How does an antibody hold a helix whose surface is mostly charges and amides? Our site offers a tyrosine ring among glutamates, glutamines and lysines, with polar loops beside it. These groups are comfortable in water, so a binder that covers them must offer something in return.

The target is an antibiotic biosynthesis monooxygenase from the Bacteroidota/Chlorobiota group, possibly just one domain of it: MKQIFIDQFIVPAIAQQEFKERMKVNRDFIKKLDGFVEDKAYERHDERGNLICITTAIWENEYVLQKAKEAVQQLYQQQGFDMKAMLQRLHISMERNTYQAITD

We start from this antibody Fv: VH: EVKLLESGGGLVQPGGSLKLSCAASGFPFSKSWMNWVRQAPGKGLEWIGEIYKDGSIINYTPSLKDKFIISRDNAKNTLYLQMIKVRSEDTALYYCVRIIVKTAEFESWGQGTLVTVSA VL: QAVVTQESALTTSPGETVTLTCRSSTGAGADRLLANWVQEKPDHLFTGLIGGTSNRVPGVPARFSGSLIGDKAALTITGAQTEDEAIYFCALYSNSQWVFGGGTKLTVL

A model of the two together, with the target as the first chain:
Amino acid sequence: MKQIFIDQFIVPAIAQQEFKERMKVNRDFIKKLDGFVEDKAYERHDERGNLICITTAIWENEYVLQKAKEAVQQLYQQQGFDMKAMLQRLHISMERNTYQAITD
Amino acid sequence: EVKLLESGGGLVQPGGSLKLSCAASGFPFSKSWMNWVRQAPGKGLEWIGEIYKDGSIINYTPSLKDKFIISRDNAKNTLYLQMIKVRSEDTALYYCVRIIVKTAEFESWGQGTLVTVSA
Amino acid sequence: QAVVTQESALTTSPGETVTLTCRSSTGAGADRLLANWVQEKPDHLFTGLIGGTSNRVPGVPARFSGSLIGDKAALTITGAQTEDEAIYFCALYSNSQWVFGGGTKLTVL
Repeated sequence: MKQIFIDQFIVPAIAQQEFKERMKVNRDFIKKLDGFVEDKAYERHDERGNLICITTAIWENEYVLQKAKEAVQQLYQQQGFDMKAMLQRLHISMERNTYQAITD
Repeated sequence: EVKLLESGGGLVQPGGSLKLSCAASGFPFSKSWMNWVRQAPGKGLEWIGEIYKDGSIINYTPSLKDKFIISRDNAKNTLYLQMIKVRSEDTALYYCVRIIVKTAEFESWGQGTLVTVSA
Repeated sequence: QAVVTQESALTTSPGETVTLTCRSSTGAGADRLLANWVQEKPDHLFTGLIGGTSNRVPGVPARFSGSLIGDKAALTITGAQTEDEAIYFCALYSNSQWVFGGGTKLTVL
């Protein structure tokens, strides 16, 4: 069953450039992975000027999604990148969930 | 044609060590996840673990992770299984297996190599 | 660690439809089952049949199909043949590992 991986970020104005640069690195990387189907990124701004960003990535199955997660963690290690540390330093909040499509 | 040929099996004493090999051909080995699976005499299959294309990620069945070391040499198109301090329950046929990630298929199996642990 | 349960044996006849099932002890819902089906013939000849629950390995006869039925993964053989007499293993993916069932011996009489 296809897996729909959805993140929601709330990004302070000062953090938006660095956030978008990392998002591009991650999105370019996952497009090359086996079993990747598609991704989308959506944005709006709230009344305080925060960026509200939703990313979706669709994967062929649960095995593919797990392998993709492991590959992304290895990429972070190779780059000396710590996602949790970046989110804390920049005051970015993230909510991450995995969904399946509702079948008709 | 995909070919997987395991070797290095044989008799080993309890507490000994043994390193198994799997020679691969007919597919891009250096771009593939590879797996080890075993079958003890009269028993079913047991997944041992898997290794990523560049060897940087290795996952094991949790109860087995201190018993085995999976490695690979992409220049030689060869997968390895190092067995450590073997016990009688490690007597089995050992198979190397290619998985197709996109479809999650255990697509290609070797013939197996027999390891016998005997005092 | 999860236990994967299969029927120990089933008997069918040539031309009949038979369904083998595979269940996880963790009670994972059907939407989380990811199954693999493998055939064993004498002597220890293993052939992949189905991956990703329903994806037929290239070259596998069309009479083999994989699906989910309730809380189980299923392998259906539509129009069983005498050469389908074998042991069939399923594997379920959970917690970053594959767990095999005990195998179902299918007899075709």

Every structure here is modelled, and every effect on binding is a computed judgment of that model's interface, not a measurement. Antibody residues are labelled HC for heavy chain or LC for light chain and numbered sequentially along each; unlabelled residues are the target's. Each mutant is built on, and compared with, the best design so far, which we call the template.

At the outset, Y63 on the target helix is surrounded by HC I99, V101 and A104 and by LC L34, Y93 and W98. HC E50 hydrogen-bonds to it and forms a salt bridge with K67, while lying near the like charge of E70. Further along, HC S56 and I57 meet Q74.

We begin in LC CDR3, with LC Y93K and S96T. Predicted affinity falls sharply, and the model cannot place the antibody reliably. In the template, the LC tyrosine rests against Y63 and Q66, and the serine hydrogen-bonds to Q66. Lysine gives up the ring and brings positive charge toward K67, which may be the trouble, though threonine's extra methyl could contribute.

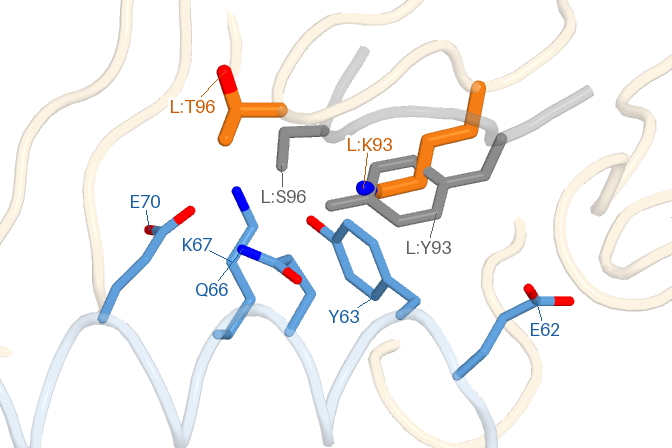
LC Y93K and S96T near target Y63, Q66 and K67, with old side chains gray, new ones orange and target residues blue. Dashes in these pictures mark polar contacts in a single prediction; the text counts only contacts that most of the models share.

HC V101Y with LC S96D is predicted to weaken binding greatly, again leaving no trustworthy complex. The valine sits among D34, Y63 and V64, where a tyrosine may not fit. Aspartate, meanwhile, replaces a neutral partner for Q66 with a negative charge near E70.

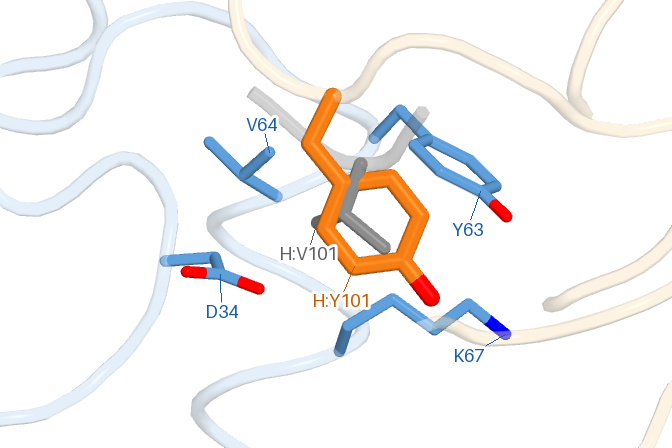
HC V101Y beside target D34, Y63, V64 and K67.

Now take HC S56H, HC A104Y and LC L34W. Predicted affinity is lower. The new tyrosine hydrogen-bonds to the backbone of E62 and Y63, and the tryptophan spreads over E62, Y63 and Q66. But the histidine leaves Q74 and only grazes Q78, and HC I57 and N59 both lose E70. The added bulk seems to shift the antibody, buying new contacts at the expense of old ones.

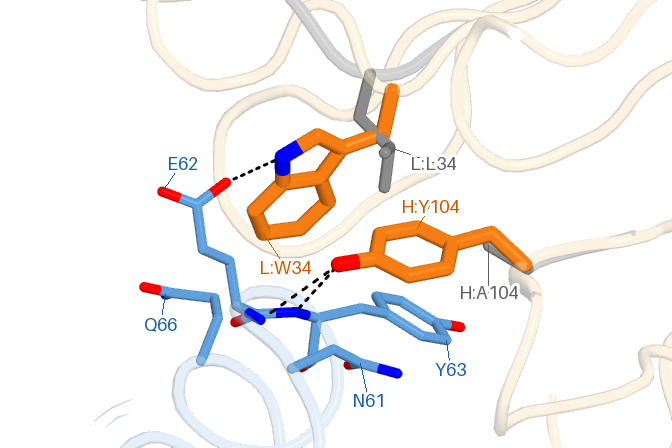
LC L34W and HC A104Y near target N61, E62, Y63 and Q66, with the old binder laid onto the new pose.

The pair HC E50I and LC S96E is computed to be strongly unfavorable, with no dependable pose. Isoleucine removes the repulsion with E70, but also the hydrogen bond to Y63 and the salt bridge to K67. That looks like a poor exchange, and the new LC glutamate may bring its own conflict with E70.

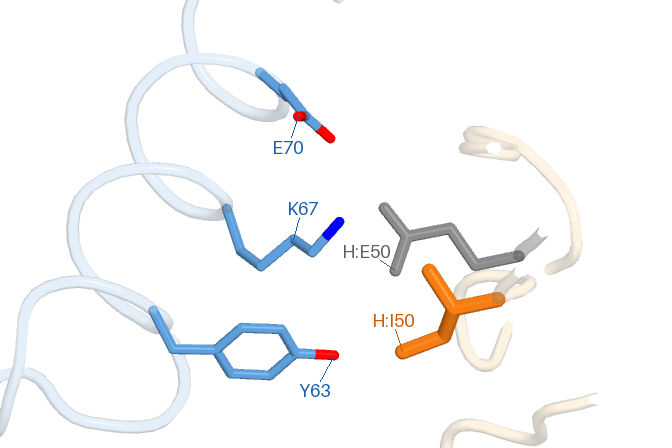
HC E50I facing target Y63, K67 and E70.

With HC E50N, Y52F and K102H plus LC R32K, predicted binding is greatly reduced and the placement becomes uncertain. Asparagine is polar, but too short and too neutral to reproduce the salt bridge. Histidine displaces a lysine that lies along G35 and E60, with a backbone hydrogen bond to N61. The other residues only brush the target, so the HC E50 and K102 changes are the likelier culprits.

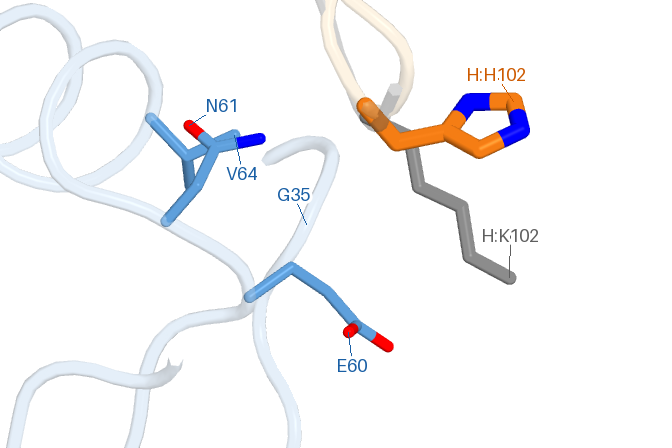
HC K102H near target G35, E60, N61 and V64.

What about HC E50R with LC S96F? Predicted affinity drops steeply, and no convincing complex emerges. Arginine could in principle pair with E70, but it puts a positive charge where K67 had a negative partner. Phenylalanine also cannot keep the serine's hydrogen bond to Q66.

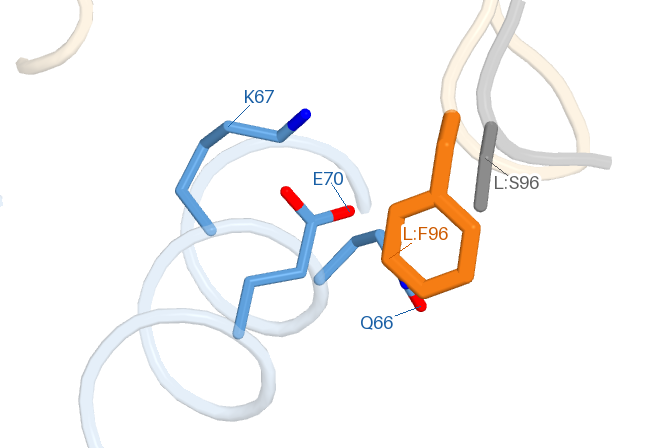
LC S96F near target Q66, K67 and E70, with the mutant laid onto the template's pose.

Next come HC S56P, N59S and I99L with LC R32G. Predicted binding is essentially unchanged. Proline still meets Q74, leucine still meets Y63, and the LC position remains marginal. At HC 59, a hydrogen bond to E70 gives way to one to K67. These look like even trades, although gains and losses could be cancelling, and we keep the template.

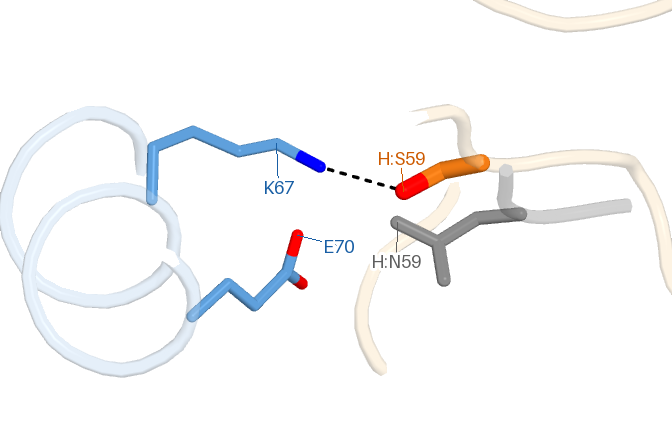
HC N59S beside target K67 and E70.

For HC S56R with LC D31N and Y93R, predicted affinity is much lower, and the model finds no secure arrangement. All of these make the antibody more positive. The LC aspartate hardly reaches Q100 and the HC serine lies against Q74, while the tyrosine covers both Y63 and Q66. Replacing that ring with a cation near K67 is again a plausible cost.

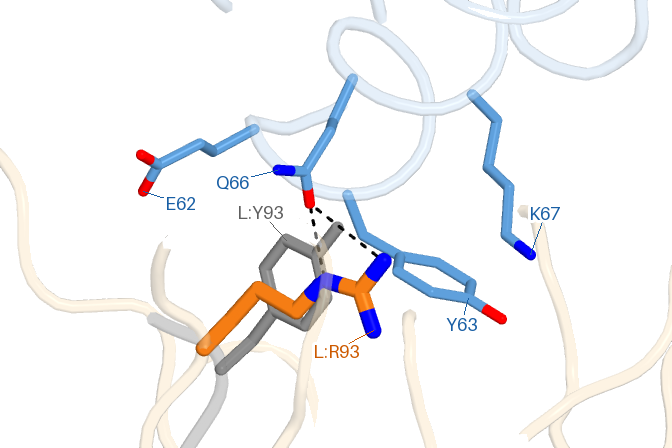
LC Y93R near target E62, Y63, Q66 and K67.

Combining HC I99L with LC S96N is predicted to strengthen binding. Where serine bonded to Q66, asparagine lies against it and hydrogen-bonds to both K67 and E70. An amide can accept from lysine and donate to glutamate, which suits these opposite charges. Leucine retains Y63, although HC V101 and A104 lose touch with it. The asparagine is the more evident explanation, but it is not tested alone. This mutant becomes the template.

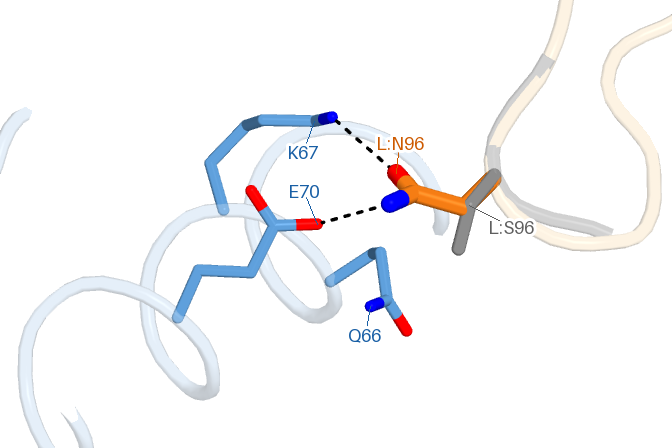
LC S96N with target Q66, K67 and E70.

On that background, LC D31Y with Y93L makes predicted affinity fall a long way. Neither residue at LC 31 engages the target consistently. Leucine at LC 93 touches E62 and Y63, but loses Q66 and a hydrogen bond that the tyrosine makes to K67 in this template. Being hydrophobic is apparently not enough here; the shape of the ring may matter.

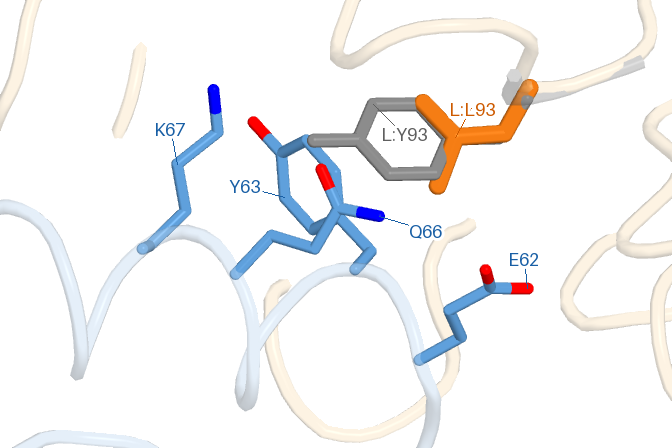
LC Y93L among target E62, Y63, Q66 and K67.

Consider LC G29V, L34V and Y93F together. Predicted binding is improved. Phenylalanine gives up the K67 hydrogen bond yet keeps Y63 and Q66, suggesting that the hydroxyl is dispensable. At LC 34, contact moves from Y63 to E62, while LC 29 stays clear of the target. LC D31 now meets Q100 and makes a backbone hydrogen bond to Q3, and HC A104 regains Y63. Perhaps the LC loop settles more comfortably, but the credit is shared, and we carry all these changes forward.

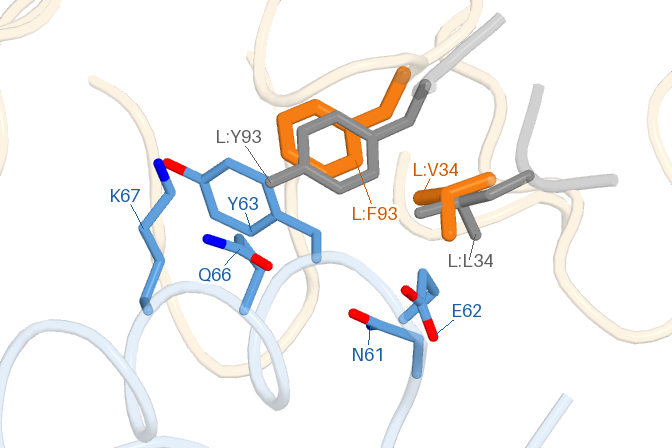
LC Y93F and L34V near target N61, E62, Y63, Q66 and K67.

HC E50Y with LC V34I is predicted to weaken binding severely, and the pose is no longer credible. Isoleucine adds only a carbon beside E62, whereas tyrosine puts a bulky neutral ring in place of the carboxylate serving Y63 and K67. Suspicion falls mainly on the HC change.

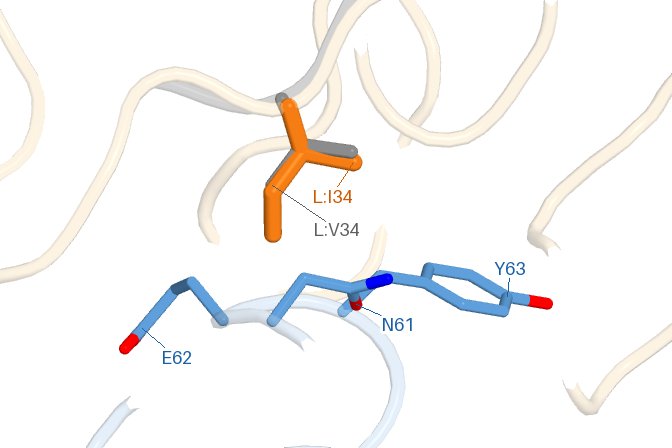
LC V34I near target N61, E62 and Y63, with the mutant laid onto the template's pose.

When we make LC F93K and N96Y, predicted affinity is far lower, with no reliable docking. Lysine removes the ring against Y63 and Q66. Tyrosine is probably too large to take over the amide's place between K67 and E70.

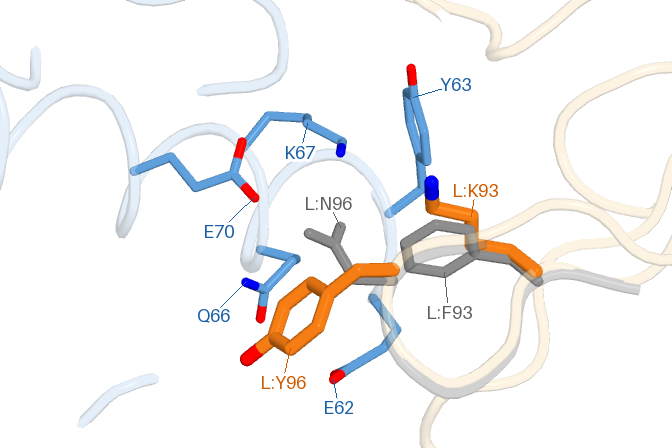
LC F93K and N96Y near target Y63, Q66, K67 and E70, with the mutant laid onto the template's pose.

The HC set I57R, N59F, L99Y and K102H is computed to be very unfavorable. Arginine hydrogen-bonds to Q74 but leaves E70, and HC S56 loses its own bond to Q74. Phenylalanine covers K67 and E70 without replacing the asparagine's hydrogen bond. Tyrosine still meets Y63, and histidine reaches E60 and N61. Covering charges with a nonpolar ring may be costly, but the contacts do not fully explain so large a loss.

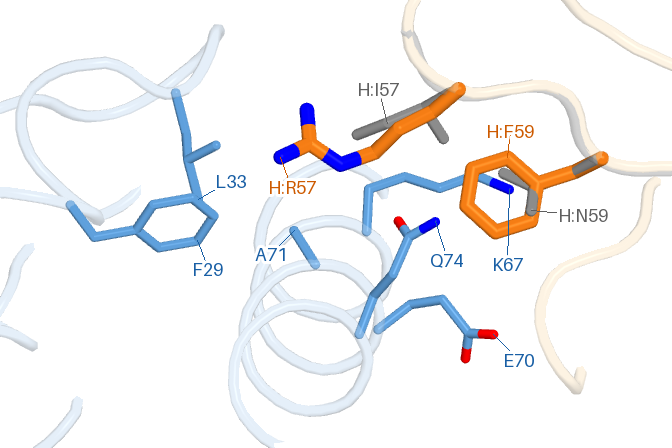
HC I57R and N59F near target K67, E70, A71 and Q74, with the old binder laid onto the new pose.

With HC W33F and L99G plus LC V34L and F93H, predicted affinity falls heavily and the antibody's position is unresolved. Glycine removes a side chain from Y63, histidine offers Y63 a smaller, more polar ring, and phenylalanine shrinks the surface facing K67. LC 34 simply reverts. Together, these probably loosen the enclosure around Y63.

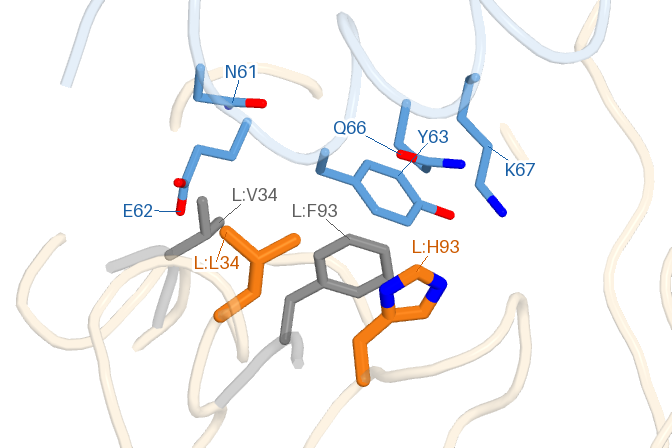
LC F93H and V34L near target E62, Y63, Q66 and K67.

For HC W33I with LC N96F, predicted binding is reduced. Isoleucine loses the tryptophan's contact with K67 and only skims Y63. Phenylalanine lies against Q66 and E70, but the hydrogen bonds to K67 and E70 are gone. Contact alone seems a poor substitute for polar partners.

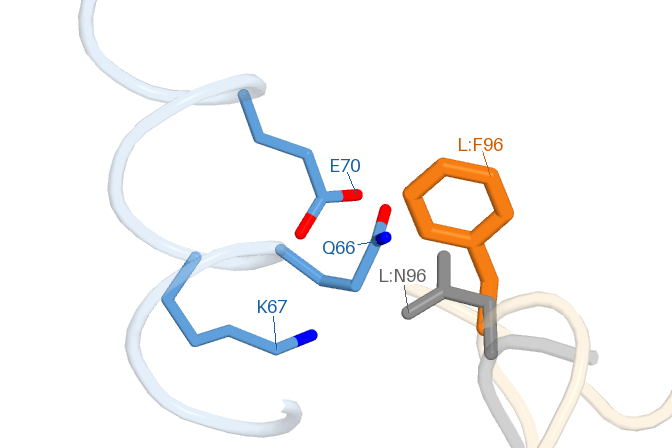
LC N96F facing target Q66, K67 and E70.

Introducing HC L99P and LC G52V lowers predicted affinity drastically, without a believable complex. Proline replaces the leucine against Y63 and may distort the base of HC CDR3. The glycine only just reaches N61, and there may be no room for valine.

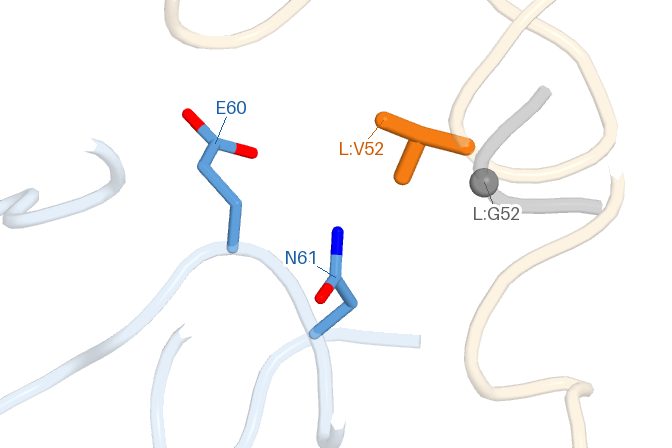
LC G52V near target E60 and N61.

Now we make HC W33Q, Y52N, K53P and V101I. Predicted affinity rises. Glutamine trades the tryptophan's contact with K67 for a hydrogen bond to Y63, something neither phenylalanine nor isoleucine could offer. At HC 101, isoleucine meets D34 as valine did. HC 52 and 53 have no lasting target contact before or after, so any effect is presumably indirect. The new hydrogen bond is an attractive explanation, though not an isolated one, and we keep the whole set.

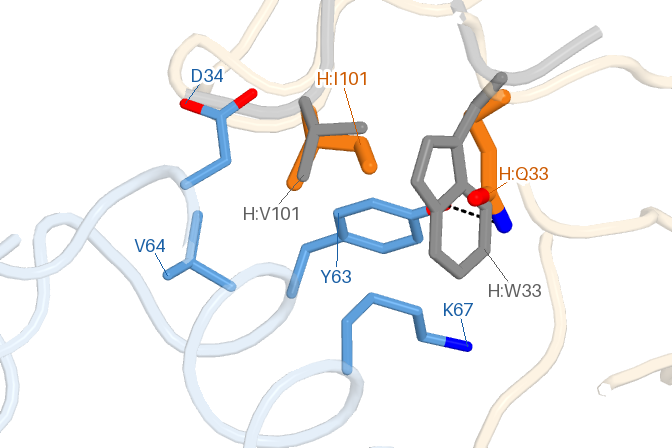
HC V101I and W33Q near target D34, Y63, V64 and K67.

That mutant is the best overall, with a confidently modelled interface and much higher predicted affinity than the start. It carries HC W33Q, Y52N, K53P, I99L and V101I, and LC G29V, L34V, Y93F and S96N: VH: EVKLLESGGGLVQPGGSLKLSCAASGFPFSKSQMNWVRQAPGKGLEWIGEINPDGSIINYTPSLKDKFIISRDNAKNTLYLQMIKVRSEDTALYYCVRLIIKTAEFESWGQGTLVTVSA VL: QAVVTQESALTTSPGETVTLTCRSSTGAVADRLVANWVQEKPDHLFTGLIGGTSNRVPGVPARFSGSLIGDKAALTITGAQTEDEAIYFCALFSNNQWVFGGGTKLTVL

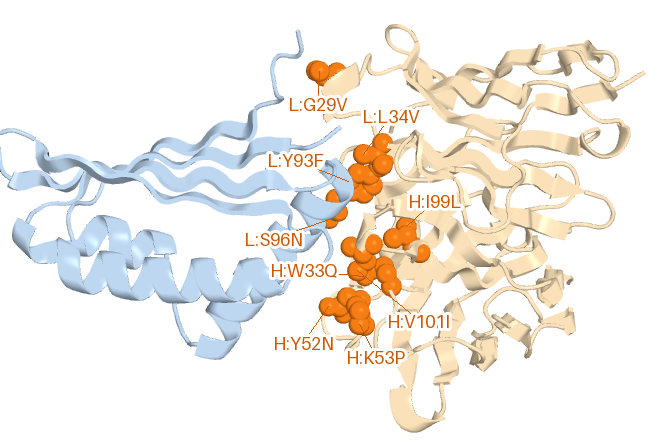
The final complex, target pale blue and binder pale orange, with side chains that differ from the start as orange spheres.

So what does this target want? Changes always come in groups, so we are reading patterns. The predictions favor surrounding Y63 with nonpolar side chains: leucine or isoleucine at HC 99, phenylalanine or tyrosine at LC 93, and the retained HC A104 and LC W98. They favor hydrogen-bond partners for that tyrosine too, from HC Q33 and E50. The glutamate also pairs with K67, and every mutant replacing it fares badly, despite its closeness to E70.

Along the helix, the predictions favor small, neutral polar groups: asparagine at LC 96 for K67 and E70, asparagine or serine at HC 59, and HC S56 for Q74. At the edges, aliphatic residues suit HC 57, HC 101 and LC 34, while LC D31 reaches Q3 and Q100 and LC R32 pairs with E62. They disfavor cations at LC 93, acids or rings at LC 96, glycine, proline or tyrosine at HC 99, and added bulk that covers a charge without giving it a partner.